Target, aspartate 1-decarboxylase from an Acidobacteriota bacterium: MRTLLHAVIENATVTHVGGSLALRVDAFVLRAAEILPFERVEVVNLTTGEHVQAWVEPAAEGSGEIRIHGGARMGDAIAILAFVHLHEGQTLEHRARFVKLDAENRVTSAT

Starting minibinder: DLLREQFEALDEILRLAAKWYGVSVDLSVEKYIEAYRSASSEEEAVRRIVELVSFTGYILRENLRFIVEQVIRYFVEQERSQ

Structure prediction before any mutation:
């Protein structure tokens, strides 16, 4: 069993702080990254270097919402990383998914 | 009381998860409170609550444990800041 990177949302802009214990992410962005609601993710604050862990919840599709409980301020850039646990036989064909967002948190690339 | 309000928040999170995955689960704030009060440690409380609300096959147990731990930790930190 190995832990591998599943997906990265590379440059999300924080739109709200507080009001939820979860990391709330526009549902279209979660779908593009193939991250399931209620999964644990690592959040890296690209503005400050701070790292926090959170679980994700879906926000309204198309809203551009990126809401975090703490570890960032409104307007901070964050990366959101999801991981998977795979048996050794599965790891040879595994590819991580990378999603890029514009300043309004719209998907510009999903590879 | 404060404890009930905190576990009502957990219950709402778990009900959202059940709705999202289209599963029927028997959830109860009273059960969370009883599990928490009867446990000898925070870790035991989390384990008991996770056993009560298992989404086997839909949410990995470790992700469910993480959610419960974070909600409970938030309550403890909030209580200490008063």
């Amino acid at each position: 069993m190995r832990t591998l990177l599943h997906a990265v949302i590379e440059n999300a802009t924080v739109t709200h702080v507080g009001g939820s214990l979860a990391l709330r992410v526009d549902a279209f962005v979660l779908r593009a990254a193939e991250i399931l609601p209620f999964e644990r993710v690592e959040v890296v604050n690209l503005t400050t270097g701070e790292h926090v862990q959170a679980w994700v919840e879906p926000a309204a599709e198309g809203s551009g919402e990126i809401r975090i409980h703490g570890g960032a301020r409104m307007g901070d850039a964050i990366a959101i990383l999801a991981f998977v646990h795979l048996h050794e036989g599965q790891t040879l064909e595994h590819r991580a998914r990378f999603v890029k967002l514009d300043a309004e948190n719209r998907v510009t690339s999903a590879t | 009381d404060l404890l009930r309000e905190q576990f009502e928040a957990l219950d709402e999170i778990l009900r959202l998860a059940a709705k999202w995955y289209g599963v029927s689960v028997d959830l109860s704030v009273e059960k969370y409170i009883e599990a928490y009060r009867s446990a000898s440690s925070e870790e035991e409380a989390v384990r008991r609550i996770v056993e009560l609300v298992s989404f086997t096959g839909y949410i990995l147990r470790e992700n469910l444990r993480f959610i419960v731990e974070q909600v409970i930790r938030y309550f403890v930190e909030q209580e200490r800041s008063q």

All structures were computed, and each outcome came from comparing predicted interfaces rather than from measurement.

## Candidate 1

The first candidate made the binder substitutions A17->I + Y21->F + E62->R. A17 had rested on target F38, while Y21 hydrogen-bonded to the backbone of target P37 and E62 to target H85. It underperformed in silico, and the starting design remained the template. I17 and F21 lay against target F38 and R62 against H85, but both hydrogen bonds were gone, a likely cost.

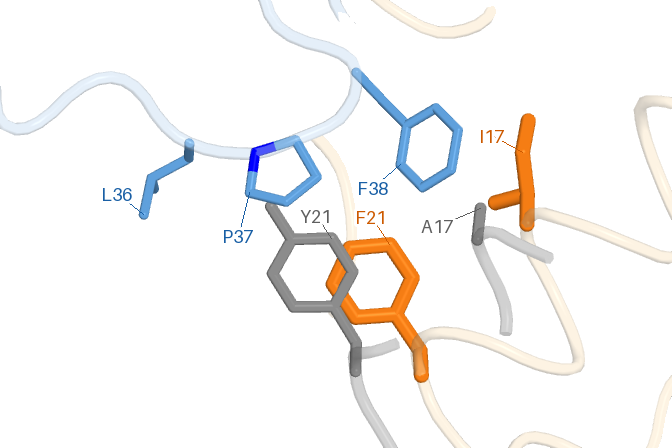
Y21->F and A17->I near target L36, P37 and F38, with old side chains gray, new ones orange and target residues blue. These views use one predicted model apiece and draw its polar contacts as dashes; the text goes by what most predictions agree on, which may be fewer bonds.

## Candidate 2

E62->P + F66->L + I67->W altered the binder's helix 4. E62 had bonded to target H85, F66 had covered target R40, Q53, A54 and W55, and I67 had met target F38 and W55. Predicted binding was far worse, and the binder could not be placed reliably. Proline may have disturbed the helix, or the resized hydrophobic side chains may have fitted poorly.

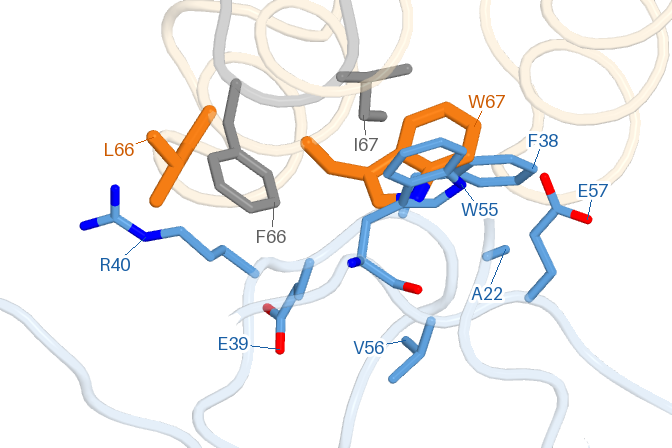
I67->W and F66->L overlaid on the template's pose, near target F38, R40 and W55.

## Candidate 3

I67->V + Q70->N shortened two helix 4 side chains that lay on target W55, with I67 also reaching target F38. By the model, the result was far less likely to bind. No dependable pose emerged. Each substitution removed just one carbon, suggesting that reach mattered at one or both positions.

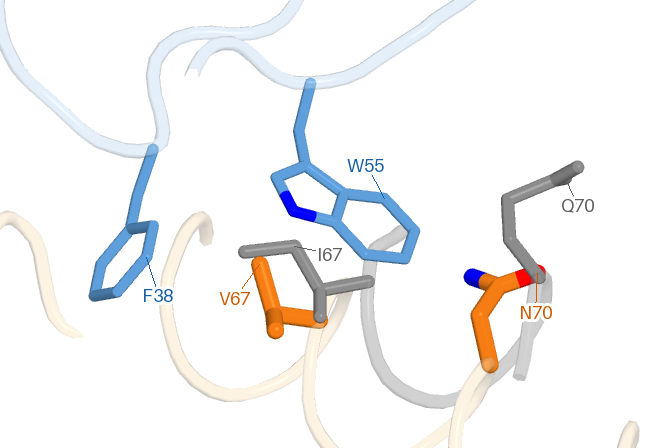
I67->V and Q70->N beside target F38 and W55.

## Candidate 4

I13->R put a charge in helix 1, where isoleucine had leaned on target W55. The candidate was predicted to bind worse. R13 formed a salt bridge with target E57 but left W55, and binder L16 lost target F38. The charge pair apparently did not repay the lost hydrophobic packing.

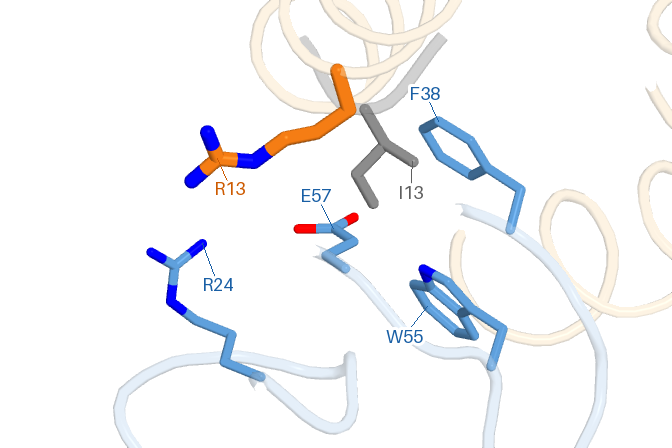
I13->R among target R24, F38, W55 and E57.

## Candidate 5

In N63->H + F66->V, the old asparagine had touched target E39 and the phenylalanine had spanned target R40 and Q53 to W55. This pair underperformed badly in silico, leaving the binding position uncertain. Valine was probably too small to replace a ring lying across strand residues, though the histidine may have contributed.

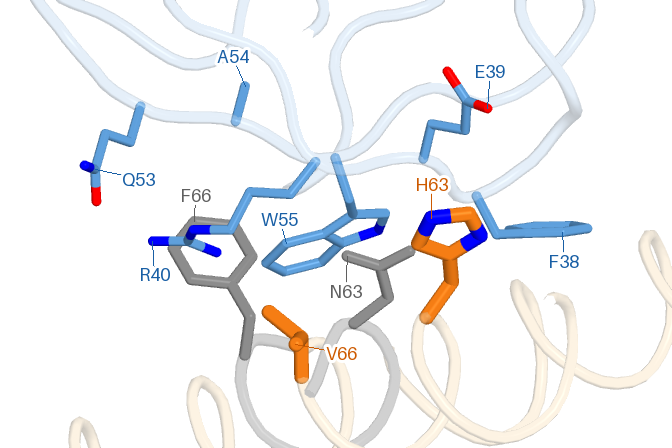
N63->H and F66->V near target E39, R40 and W55.

## Candidate 6

W20->Y exchanged the helix 1 aromatic that sat against target P37 and P58. It outperformed the starting design in silico and became the template. Y20 met the same two prolines, whose rings make good partners for an aromatic face. The unchanged contacts did not explain the gain.

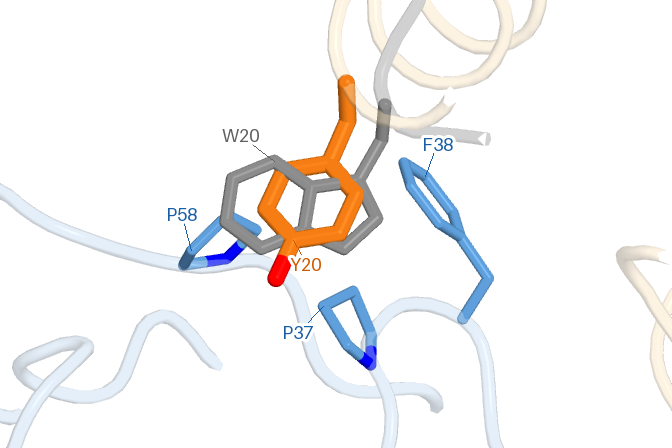
W20->Y beside target P37, F38 and P58.

## Candidate 7

A9->I + Y20->W enlarged a helix 1 residue with no consistent target contact and restored tryptophan against target P37 and P58. Predicted binding improved, and both substitutions were carried forward. I9 grazed target L21, W20 kept the prolines, and binder I13 gained target F38. This design differed from the start only by I9, so that substitution was beneficial, perhaps by extending the hydrophobic face.

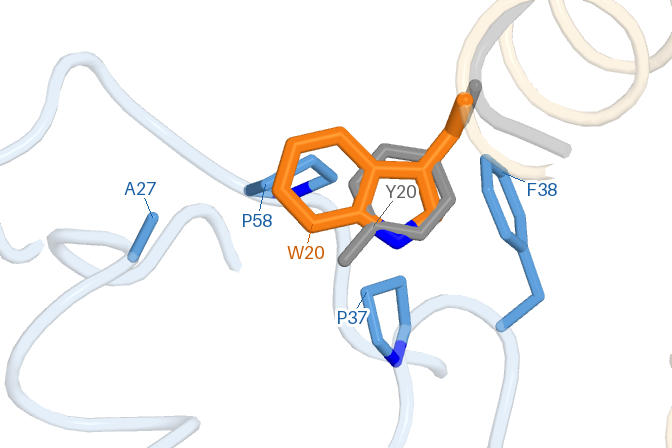
Y20->W near target P37, F38 and P58.

## Candidate 8

A17->G + Y21->F + Q70->E changed residues that had contacted target F38, the P37 backbone and W55, respectively. The model made this candidate much less likely to bind. E70 stayed on target W55, but G17 and F21 only brushed their partners. Binder L16 lost target F38, and binder N63 lost target E39 and a hydrogen bond to the R40 backbone. A flexible glycine and a missing hydroxyl may together have loosened the fit.

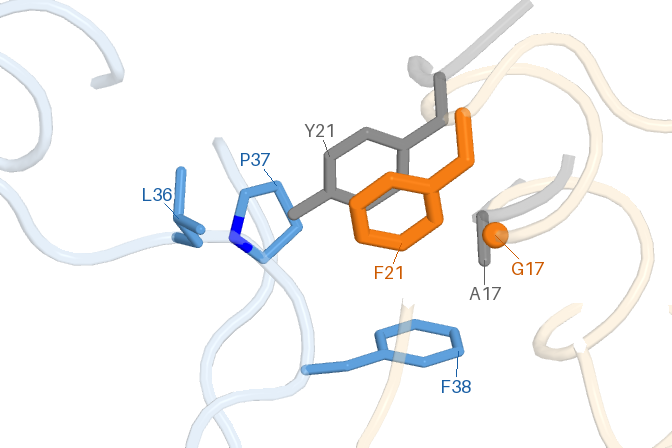
Y21->F and A17->G beside target L36, P37 and F38.

## Candidate 9

L27->A trimmed a binder loop residue that had no regular contact with the target. It underperformed the template in silico. The alanine made none either, yet binder I13 lost target F38 and binder L16 lost target E57. The leucine may have helped position helix 1 from within the binder.

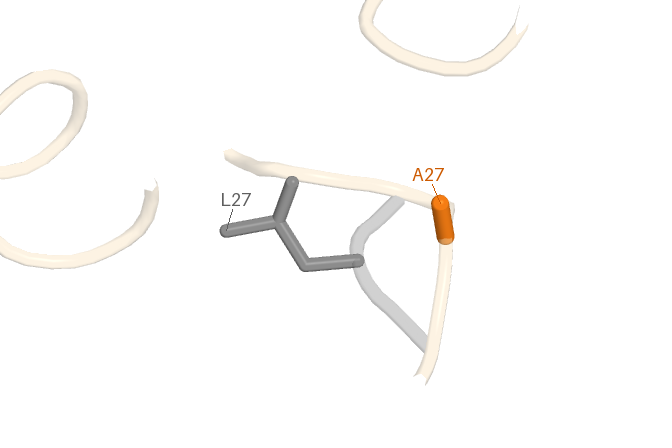
L27->A, with the old binder overlaid on the new pose and no target residue close enough to draw.

## Candidate 10

I13->T + V25->Y replaced an isoleucine touching target F38 and W55 and a loop valine without a steady target partner. Binding was predicted to be worse. T13 kept only target W55, and Y25 found no lasting contact. The smaller, more polar threonine may have covered the aromatic patch less well, but its effect was not isolated.

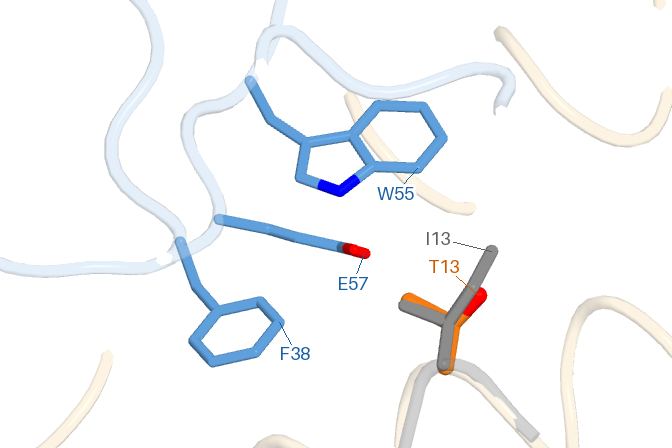
I13->T near target F38, W55 and E57.

## Candidate 11

Next came L16->F + N63->S + V71->F. L16 had lain on target F38 and E57, N63 had touched target E39 and bonded to the R40 backbone, and V71 had skimmed target L21 and W55. In silico, the candidate fell far below the template. F16 added target P58, but S63 and F71 made only faint contacts, and binder I13 lost target F38. Serine was plausibly too short to keep the backbone hydrogen bond.

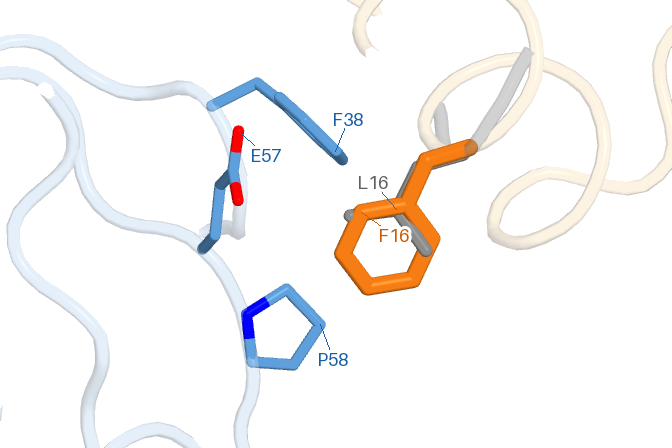
L16->F beside target F38, E57 and P58.

## Candidate 12

Y21->M + I67->Y + Y74->W replaced the hydrogen bond donor to target P37, the isoleucine on target F38 and W55, and a tyrosine on target L21 and H69. The design was predicted to bind far worse and had no trustworthy pose. Methionine lacks the donor hydroxyl, and the larger rings may have crowded helix 4 off the target.

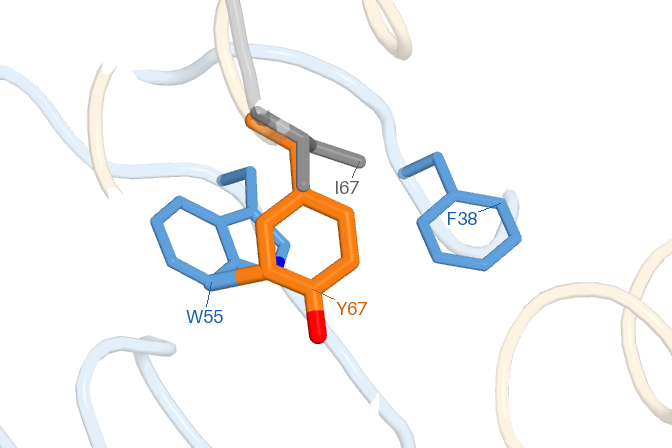
I67->Y beside target F38 and W55.

## Candidate 13

L16->Q + F66->L + Y74->Q affected the binder's contacts with target F38 and E57, the R40 and Q53 to W55 patch, and L21 and H69, respectively. Binding became far less likely, by the model. Q16 only grazed target F38, L66 lost target Q53, and Y74's replacement lost target H69. Thinner packing at all three sites probably added up.

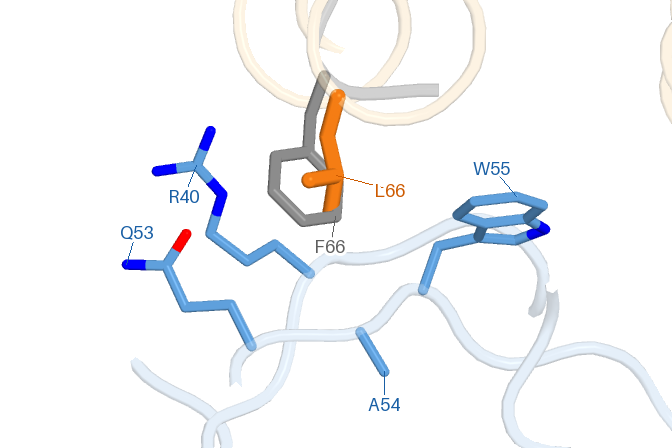
F66->L against target R40, Q53, A54 and W55.

## Candidate 14

L27->D + E30->D + F75->Y changed binder residues in a loop, helix 2 and helix 4, none in steady contact with the target. The candidate underperformed by a wide margin in silico. The new residues also lacked target partners, so contacts offered no explanation. Together with candidate 9, it hinted that L27 supported the binder's fold.

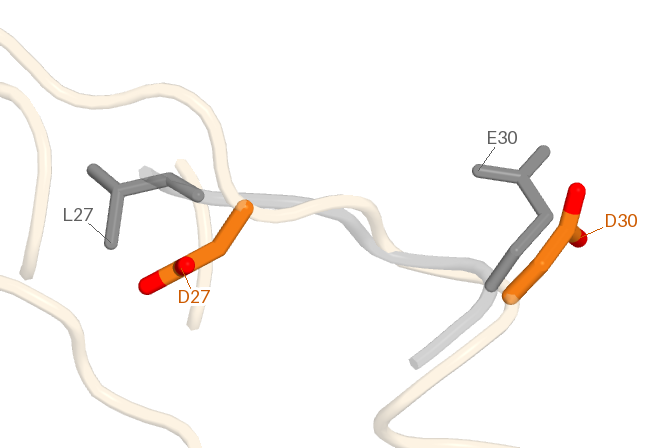
L27->D and E30->D, with no target residue close enough to draw.

## Candidate 15

L16->D + A17->T + W20->V reworked helix 1, where L16 had met target F38 and E57, A17 target F38, and W20 target P37 and P58. Predicted binding dropped sharply, with no reliable placement. Aspartate may have been repelled by target E57, and the two beta-branched residues, which favor helices less, may also have packed poorly.

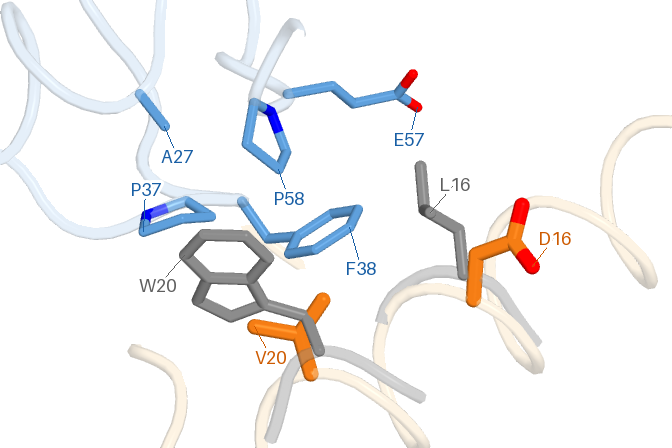
W20->V and L16->D overlaid on the template's pose, near target P37, F38, E57 and P58.

## Candidate 16

Of the binder residues changed in K19->E + W20->Y + V76->R, only W20 had steady target partners, P37 and P58. This candidate was more likely to bind, by the model, and became the template. Y20 kept both prolines, while E19 and R76 had no consistent target contact. The gain echoed candidate 6, although it could not be assigned to tyrosine alone.

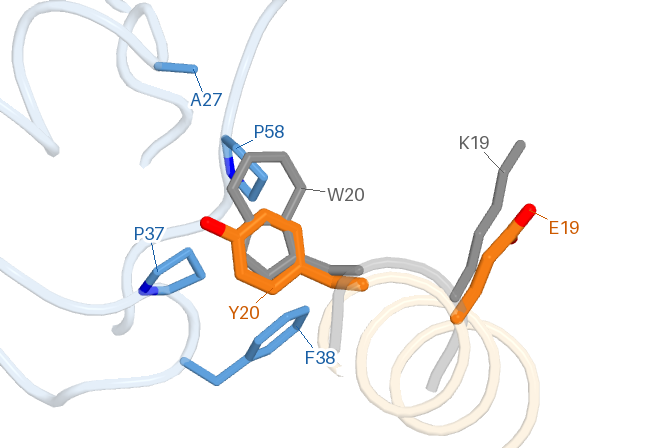
W20->Y and K19->E, with target P37, F38 and P58.

## Candidate 17

I13->T + V25->Y + T56->E added a binder loop substitution to the pair from candidate 10. In this template I13 rested on target W55, and neither loop residue engaged the target steadily. Predicted binding was about the same, so the template was kept. T13 touched both target F38 and W55, while Y25 and E56 gained no partners. Either E56 or the changed template could have offset the earlier penalty.

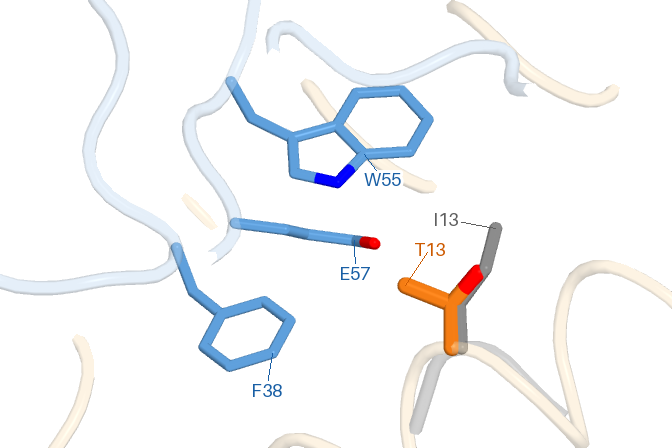
I13->T beside target F38, W55 and E57.

## Candidate 18

Y21->F + E62->L + F66->V changed the tyrosine bonded to target P37, a glutamate then just brushing target H85, and the ring over target R40 and Q53 to W55. The model rated binding far less likely and gave no dependable pose. Loss of the hydroxyl and the large ring were plausible causes, as each had featured in earlier setbacks.

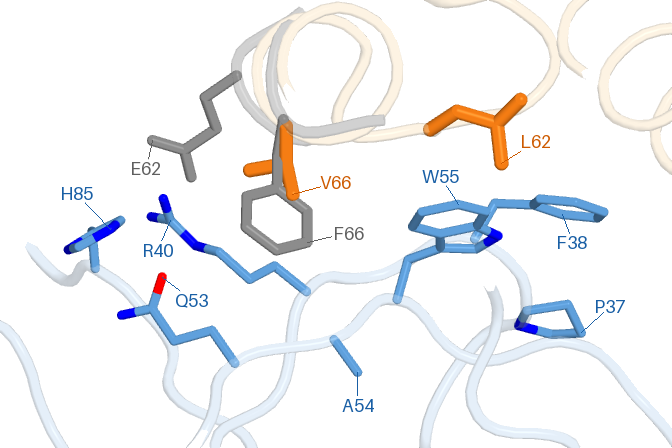
F66->V and E62->L overlaid on the template's pose, near target R40, W55 and H85.

## Candidate 19

I9->E + L16->R + Y20->W lay along helix 1. I9 had lightly touched target L21, L16 had skimmed target F38 and E57, and Y20 had sat on target P37 and P58. The candidate outperformed the template in silico and replaced it. E9 packed against target L21, R16 formed a salt bridge with target E57, and W20 retained the prolines. The bridge may have helped because, unlike in candidate 4, it left binder I13 on the aromatic patch, but no variant isolated it.

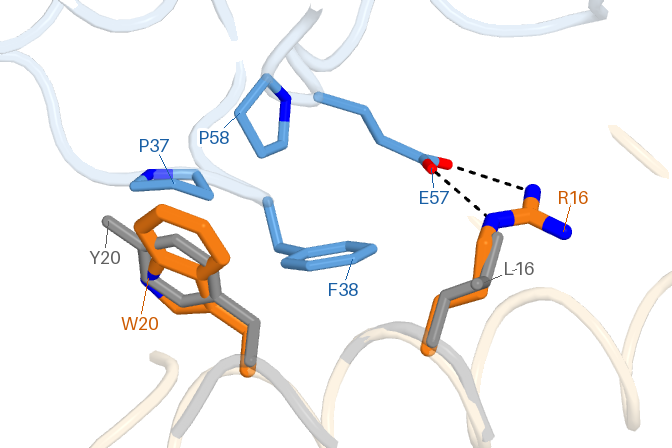
Y20->W and L16->R near target P37, F38, E57 and P58.

## The resulting design

Candidate 19 was the best overall and was predicted to bind far better than the start, with a confidently modelled interface. Its net substitutions were A9->E + L16->R + K19->E + V76->R.

Final sequence: DLLREQFEELDEILRRAAEWYGVSVDLSVEKYIEAYRSASSEEEAVRRIVELVSFTGYILRENLRFIVEQVIRYFREQERSQ

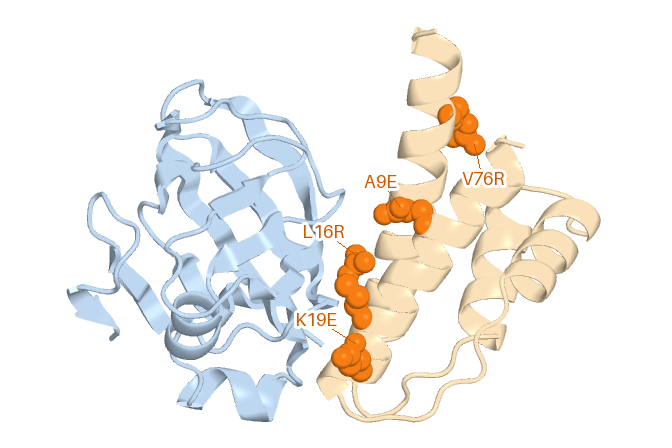
The whole final complex, with the target pale blue, the binder pale orange and side chains that differ from the start as orange spheres.

## What the target wanted

The predictions favored a close hydrophobic fit around target F38 and W55, supplied by binder I13, a small A17, I59 and I67, with Q70 alongside. They also favored aromatic rings on the binder: F66 across target R40 and Q53 to W55, Y74 on target L21 and H69, and either tryptophan or tyrosine at position 20 against target P37 and P58.

Around that core, the favored polar contacts were hydrogen bonds from binder Y21 and N63 to the backbones of target P37 and R40, and from binder E62 to target H85. Arginine paired with target E57 fared well at binder position 16, but poorly at 13, where it displaced hydrophobic packing.

The predictions disfavored designs that shrank binder F66, resized I67, replaced N63 or removed the Y21 hydroxyl, although all such evidence came from combined substitutions. They also disfavored replacing binder L27, even though it made no steady contact with the target.